The target is a plasmid stabilization system protein from Pirellulaceae.

Target sequence: MSRYLLSHSANANLDEIAGDASNAVAILEALHNTFQVLANHPGVGTLREDLLPGIRVFSPPRPANNYVIFFYPISGGIEVAAVIHGSRDWISMFTDGFRPKKS

Starting nanobody binder, numbered sequentially along the chain: QVQLQESGGGLVQPGGSLRLSCAASGTTRPLYRVGWYRQAPGKERELVASIRLFQEPEYAESVEGRFTISRDNVKNTLYLQMNSLKPEDTAMYYCRDFITDSWGQGTQVTVSS

Backbone model:
Amino acid sequence: MSRYLLSHSANANLDEIAGDASNAVAILEALHNTFQVLANHPGVGTLREDLLPGIRVFSPPRPANNYVIFFYPISGGIEVAAVIHGSRDWISMFTDGFRPKKS
Amino acid sequence: QVQLQESGGGLVQPGGSLRLSCAASGTTRPLYRVGWYRQAPGKERELVASIRLFQEPEYAESVEGRFTISRDNVKNTLYLQMNSLKPEDTAMYYCRDFITDSWGQGTQVTVSS
């Protein structure tokens, strides 16, 4: 069985969801189920080398559909790099080398 | 808000076992990220074990293989099973909800001959 690893940043993202969302347990369960699907089938994510070398992105199903999963394929599965709410300006965060632009 | 109460501490001989409990109240939902800390006299508080929903537990190197963290999501209770206890495990043990940064009052574990 392929496995998923969660980076420190990804776990921080999940902790934020746990504290902020009223349906957090359902969202977090859906995310973890999706991580397992991606671990078994890493190629289903969309390659986004414009963001970071080798990074893939995937939009999970309901109730987690407002989040975007950022991950890398690795030997034996995936590493989840981030889980970001789709309303955030995450594109500008990556295009500025992981640092938010100054206003 | 979330309130945590530890129990199950006590005096035990080296090689013995104890099971700590941490009951959570003030919420109807399972806690997402919870764990156990300990503080021995004159030392800093240290993380012993933690667990997030849907993930495997994490342990400090000093306790791995001897301690097991678990949870009952229906009772909203966190447990720490401590086996093969050593004198260096003597400490006040605290549970923590990492999401709300809530702490219990602690339960004393003393491992002595």

All structures and binding effects described here are computational predictions, and none rests on experimental measurement.

## Candidate 1: positions 53, 54 and 99

The binder receives asparagine in place of Leu53, tyrosine in place of Phe54 and histidine in place of Ile99. Leu53 only grazes target Val25 and His32, Phe54 rests against target Leu28, Glu29 and His32, and Ile99 lies on target Asp15 and Ala18.

The predicted effect is strongly negative, and no reliable bound arrangement emerges. All three mutations add polarity, which may disturb nonpolar packing, but their effects cannot be separated.

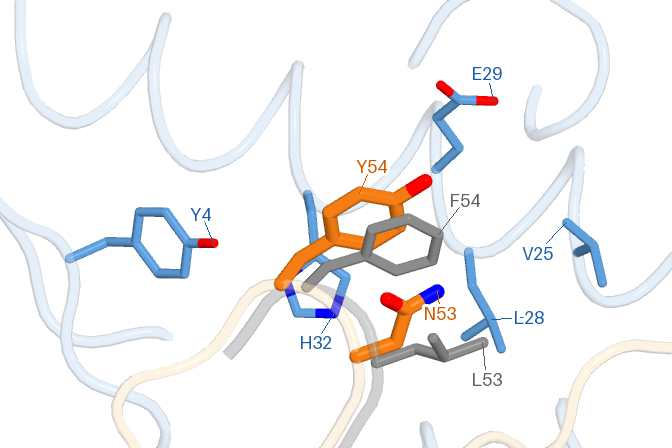
Tyrosine in place of Phe54 and asparagine in place of Leu53 near target Val25, Leu28, Glu29 and His32, with old side chains gray, new ones orange and target residues blue. Throughout, dashed lines are the polar contacts of just the one model drawn; the text follows the consensus of the predictions, so the two can differ.

## Candidate 2: positions 29, 33 and 53

This candidate has glycine in place of Arg29, leucine in place of Arg33 and isoleucine in place of Leu53. Arg33 forms a salt bridge with target Asp15, while Arg29 brushes target Ser22 and Asn23, and Leu53 makes only its marginal contacts.

By the model, it is far less likely to bind, and its placement is uncertain. Leucine cannot pair with a carboxylate, making position 33 a plausible but unproven culprit.

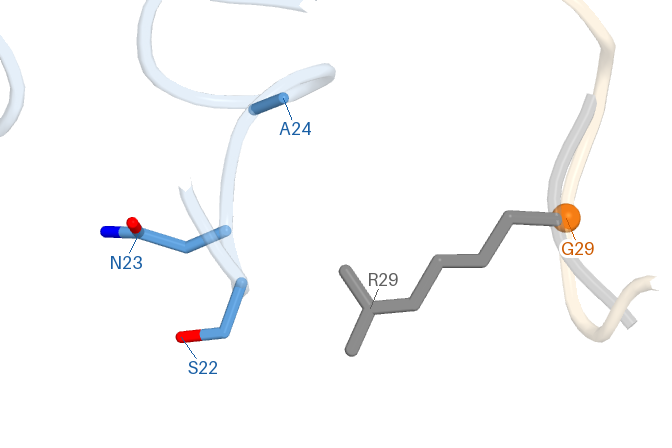
Glycine in place of Arg29, overlaid on the parent's pose near target Ser22, Asn23 and Ala24.

## Candidate 3: position 54

The single mutation is tryptophan in place of Phe54, the ring lying against target Leu28, Glu29 and His32.

The modelled interaction gets stronger, and this becomes the parent sequence. Trp54 keeps those contacts, reaches target Val25 and hydrogen-bonds through its backbone to target His32. Its larger ring probably covers more of this helical surface.

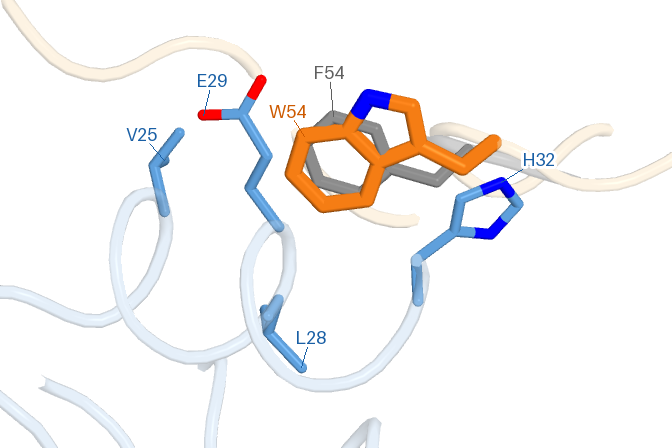
Tryptophan in place of Phe54 beside target Val25, Leu28, Glu29 and His32.

## Candidate 4: positions 30, 33 and 54

Next come leucine in place of Pro30, asparagine in place of Arg33 and glycine in place of Trp54. Pro30 leans on target Val25, Arg33 pairs with target Asp15, and Trp54 spans the target helix from Val25 to His32.

The combination is computed to be highly unfavorable and yields no dependable complex. Removing a large ring and a salt bridge together could explain this, although neither loss is isolated.

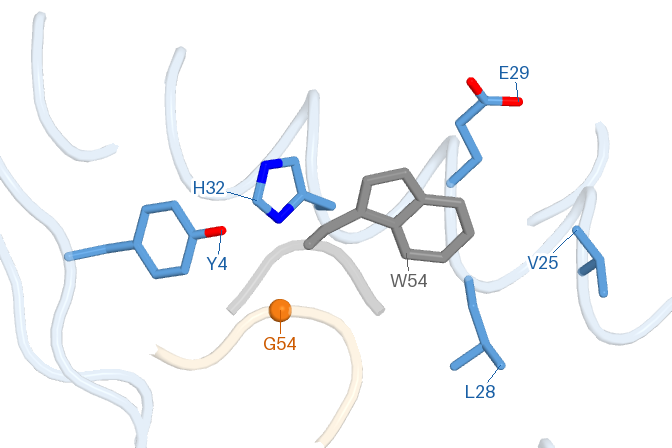
Glycine in place of Trp54, overlaid on the parent's pose near target Val25, Leu28, Glu29 and His32.

## Candidate 5: position 34

The binder takes leucine in place of Val34, which has no consistent contact with the target.

Predicted binding is essentially unchanged, so the parent sequence stays. Leu34 makes no lasting contact either, and the fold seems to accommodate the extra carbon.

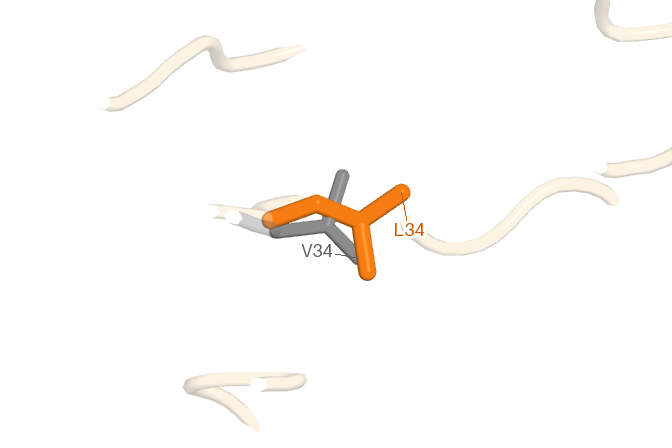
Leucine in place of Val34, with no target residue close enough to draw.

## Candidate 6: position 32

Here the binder has histidine in place of Tyr32, whose ring sits against target Leu14, Asp15, Ala18 and Leu28.

The modelled interaction gets much weaker, with no trustworthy position for the binder. Histidine is aromatic but smaller and more polar, and probably covers this largely hydrophobic patch poorly.

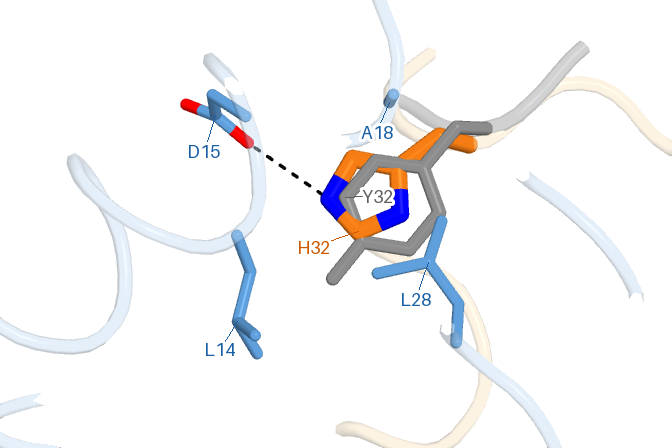
Histidine in place of Tyr32 near target Leu14, Asp15, Ala18 and Leu28.

## Candidate 7: position 54

This mutation puts asparagine in place of Trp54, the residue covering target Val25, Leu28, Glu29 and His32.

The predicted effect is large and negative. The binder shifts, with Asn54 now against target Leu5 and both Asn54 and Gln55 hydrogen-bonding to the backbone of target Leu6. Binder Arg29 gains a salt bridge to target Glu29, but Tyr32 leaves target Asp15 and Ala18, and Gln55 loses its bond to target Asn11. The large ring apparently holds the binder in register, and the new polar contacts do not compensate.

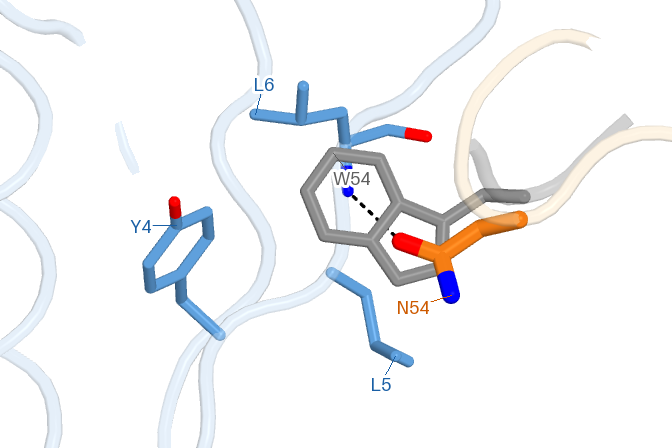
Asparagine in place of Trp54 near target Tyr4, Leu5 and Leu6, with the old binder overlaid on the new pose.

## Candidate 8: position 55

The binder now carries asparagine in place of Gln55, which touches target Leu6 and hydrogen-bonds to target Asn11.

Binding becomes far less likely, by the model, and no convincing complex forms. Asparagine keeps the amide but is one carbon shorter, so it may fail to reach its partner.

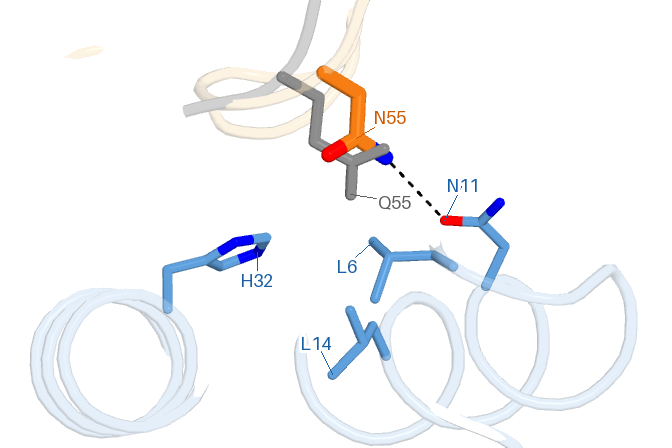
Asparagine in place of Gln55 near target Leu6, Asn11, Leu14 and His32.

## Candidate 9: positions 29, 52 and 55

The mutations are serine in place of Arg29, threonine in place of Arg52 and leucine in place of Gln55. In the parent sequence, Arg29 hydrogen-bonds to the backbone of target Ser22. Arg52 lies along target Asn11 and forms a salt bridge with target Asp15, while Gln55 meets target Leu6 and Asn11.

The set is computed to be very unfavorable, leaving the binding geometry unresolved. Three polar links are at stake at once, and their combined loss is a likely cause.

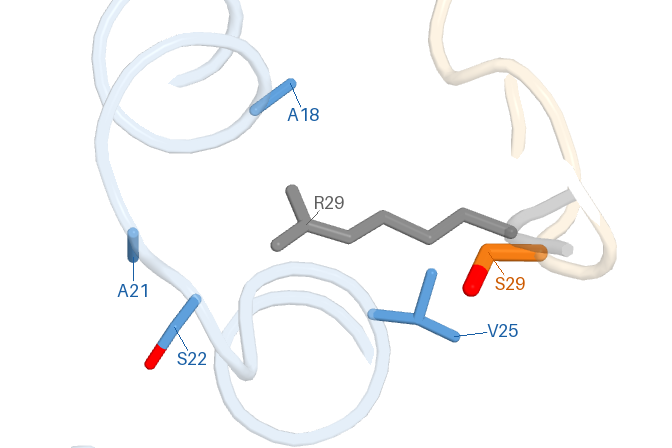
Serine in place of Arg29, overlaid on the parent's pose near target Ala18, Ala21, Ser22 and Val25.

## Candidate 10: positions 29, 33 and 34

This candidate combines lysine in place of Arg29, histidine in place of Arg33 and leucine in place of Val34. Arg29 bonds to the backbone of target Ser22, Arg33 pairs with target Asp15, and Val34 has no stable target contact.

The predicted effect is positive, and all three mutations enter the parent sequence. Lys29 only skims target Ala21, Ser22 and Val25, His33 hydrogen-bonds to target Asp15, and Leu34 stays clear. Since Leu34 alone makes no evident difference, the gain may involve the other two, though neither is isolated. A compact histidine might fit well where binder Arg52 already supplies a positive charge.

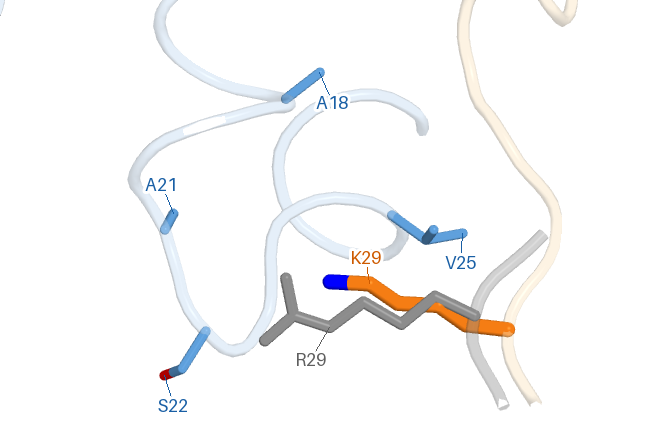
Lysine in place of Arg29 near target Ala18, Ala21, Ser22 and Val25.

## Candidate 11: positions 52, 53 and 99

The binder gets lysine in place of Arg52, methionine in place of Leu53 and valine in place of Ile99. Arg52 engages target Asn11 and Asp15, Leu53 grazes target His32, and Ile99 rests on target Asp15 and Ala18.

The modelled interaction weakens sharply, and the binder cannot be placed reliably. Even conservative mutations alter shape: lysine lacks arginine's flat, multi-donor tip, and valine reaches less far than isoleucine. Which of the three matters most is unknown.

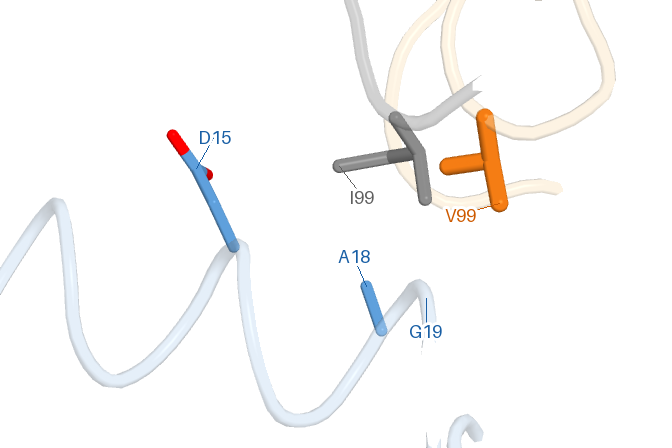
Valine in place of Ile99 near target Asp15, Ala18 and Gly19.

## Candidate 12: position 32

This time the binder has asparagine in place of Tyr32, the ring on target Leu14, Asp15, Ala18 and Leu28.

A strongly negative effect is predicted, with no well-defined complex. Together with the histidine result, this suggests that the patch needs a broad, mostly nonpolar ring.

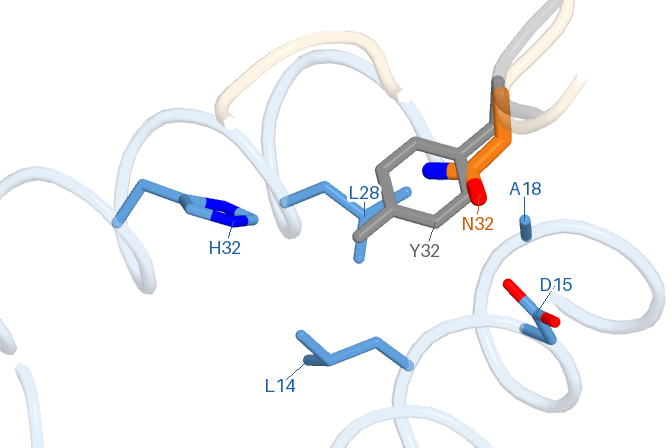
Asparagine in place of Tyr32, overlaid on the parent's pose near target Leu14, Asp15, Ala18 and Leu28.

## Candidate 13: position 33

The mutation is isoleucine in place of binder His33, a hydrogen-bond partner of target Asp15.

The model finds this candidate much less likely to bind and gives it no secure placement. Isoleucine cannot donate a side-chain hydrogen bond, so it probably crowds the carboxylate without satisfying it.

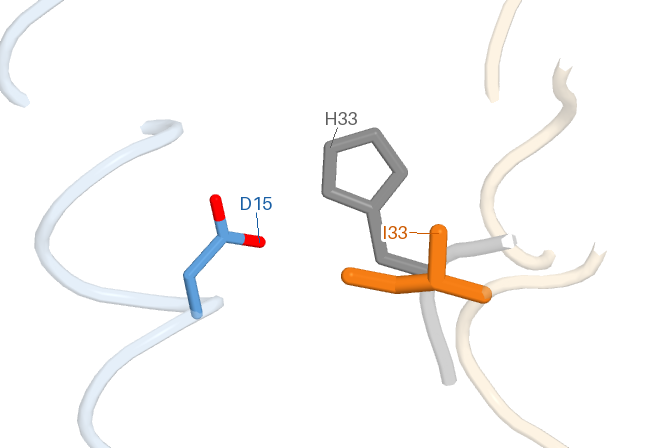
Isoleucine in place of His33 near target Asp15.

## Candidate 14: position 55

The binder carries leucine in place of Gln55, which contacts target Leu6 and bonds to target Asn11.

This is computed to be highly unfavorable. Leu55 nestles against target Tyr4, Leu6 and His32, but the hydrogen bond is gone. Extra packing apparently cannot replace it; given the asparagine result, the site seems to need both an amide and glutamine's reach.

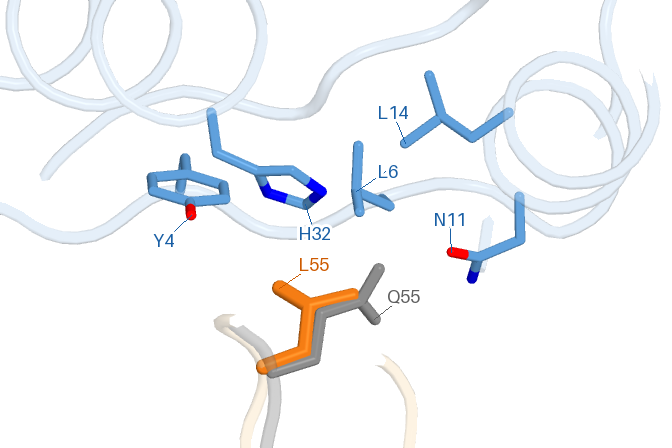
Leucine in place of Gln55 near target Tyr4, Leu6, Asn11 and His32.

## Candidate 15: positions 33, 52 and 55

Here are tyrosine in place of His33, serine in place of Arg52 and tyrosine in place of Gln55. His33 and Arg52 both engage target Asp15, Arg52 and Gln55 both meet target Asn11, and Gln55 also touches target Leu6.

The modelled interaction becomes far weaker, and no credible arrangement is found. Two bulky rings and a short serine probably cannot rebuild this polar network, though no one mutation can be blamed.

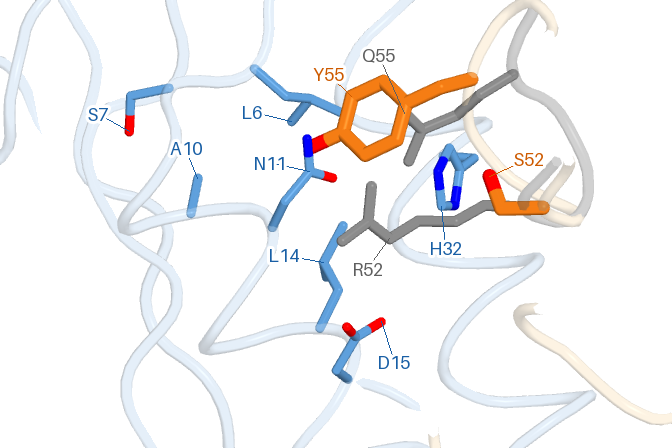
Tyrosine in place of Gln55 and serine in place of Arg52, overlaid on the parent's pose near target Leu6, Asn11, Asp15 and His32.

## Candidate 16: position 53

This candidate has phenylalanine in place of Leu53, which only brushes target His32.

The predicted effect is negative. Phe53 makes the same faint contact, so the contacts do not explain the decline.

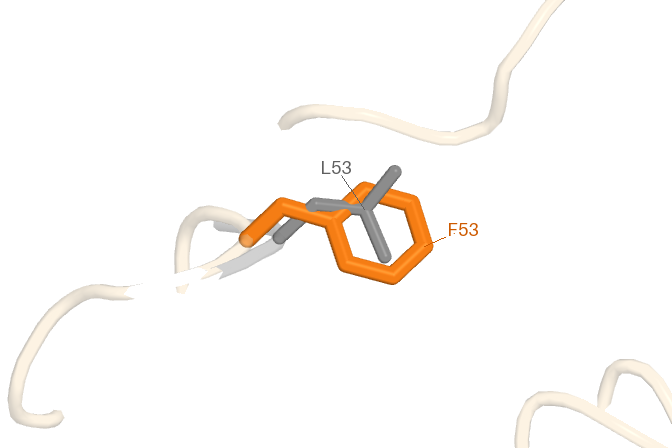
Phenylalanine in place of Leu53, with no target residue close enough to draw.

## Candidate 17: position 30

The binder takes threonine in place of Pro30, now in only light contact with target Val25.

The mutation is computed to be favorable and joins the parent sequence. Thr30 touches target Val25 just as lightly, leaving the gain unexplained by its contacts. Removing proline's backbone constraint may let the loop settle better.

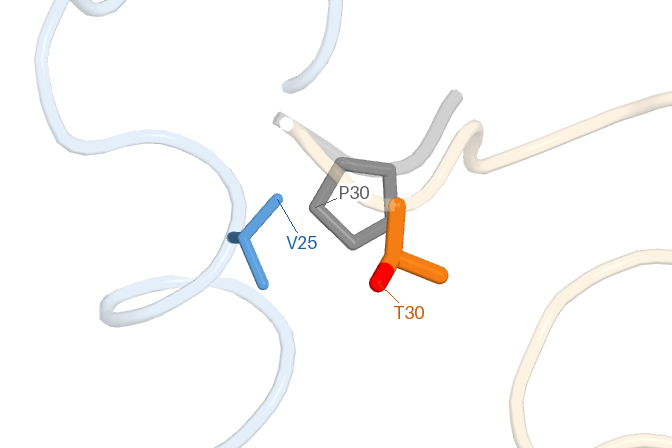
Threonine in place of Pro30 near target Val25.

## Candidate 18: position 33

Next is lysine in place of binder His33, which hydrogen-bonds to target Asp15.

By the model, this candidate is less likely to bind, even though Lys33 forms a salt bridge with target Asp15. Charge alone is apparently not enough. A flexible lysine may cost more to order and strip of water than the bridge repays.

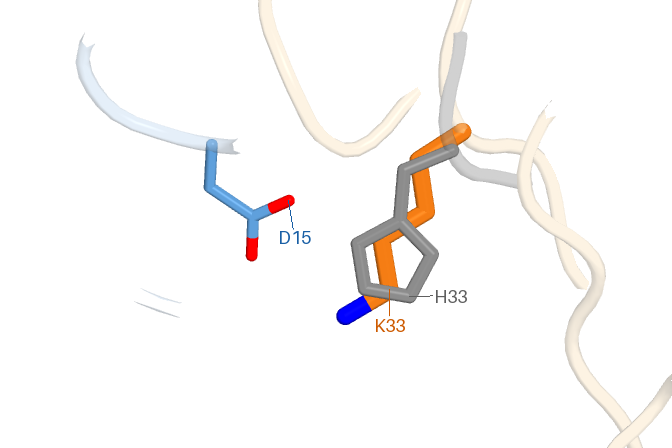
Lysine in place of His33 near target Asp15.

## Candidate 19: position 30

This mutation puts arginine in place of Thr30, which grazes target Val25.

The predicted effect is about neutral, and the parent sequence is kept. Arg30 also just skims target Val25, while binder Trp54 gains packing against that residue. Tolerance of such different side chains suggests an exposed position.

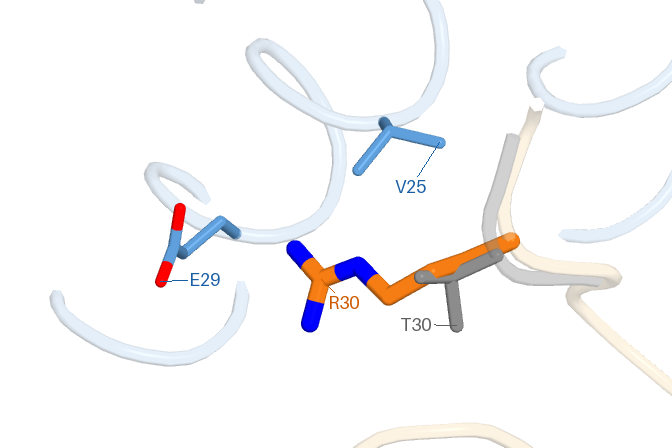
Arginine in place of Thr30 near target Val25 and Glu29.

## What this target wants from a binder

The best design is candidate 17: QVQLQESGGGLVQPGGSLRLSCAASGTTKTLYHLGWYRQAPGKERELVASIRLWQEPEYAESVEGRFTISRDNVKNTLYLQMNSLKPEDTAMYYCRDFITDSWGQGTQVTVSS

It differs from the start by Lys29, Thr30, His33, Leu34 and Trp54. Its predicted binding is far better, and its interface is modelled with confidence.

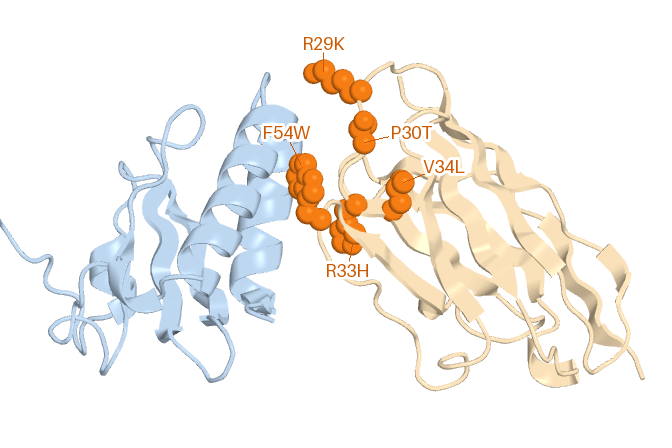
The whole final complex, with the target pale blue, the binder pale orange and side chains that differ from the start as orange spheres.

The predictions favor two large aromatic side chains on the binder. Tyr32 covers target Leu14, Ala18 and Leu28 and, in the final model, hydrogen-bonds to target His32. Trp54 lies on target Leu28, Glu29 and His32, with its backbone now bonding to target Tyr4. Binder Ile99 adds packing on target Asp15 and Ala18.

They also favor a closely fitted polar network. Binder His33 hydrogen-bonds to target Asp15, Arg52 forms a salt bridge with the same residue, and Gln55 bonds to target Asn11 while touching target Leu6 and His32. Arg52 and Ile99 are changed only alongside other positions, so their individual importance is less certain.

At the binder's edges, threonine or arginine suits position 30, and valine or leucine suits position 34. The predictions argue against smaller polar residues at 32 or 54, isoleucine or lysine at 33, phenylalanine at 53, and a shorter or nonpolar side chain at 55.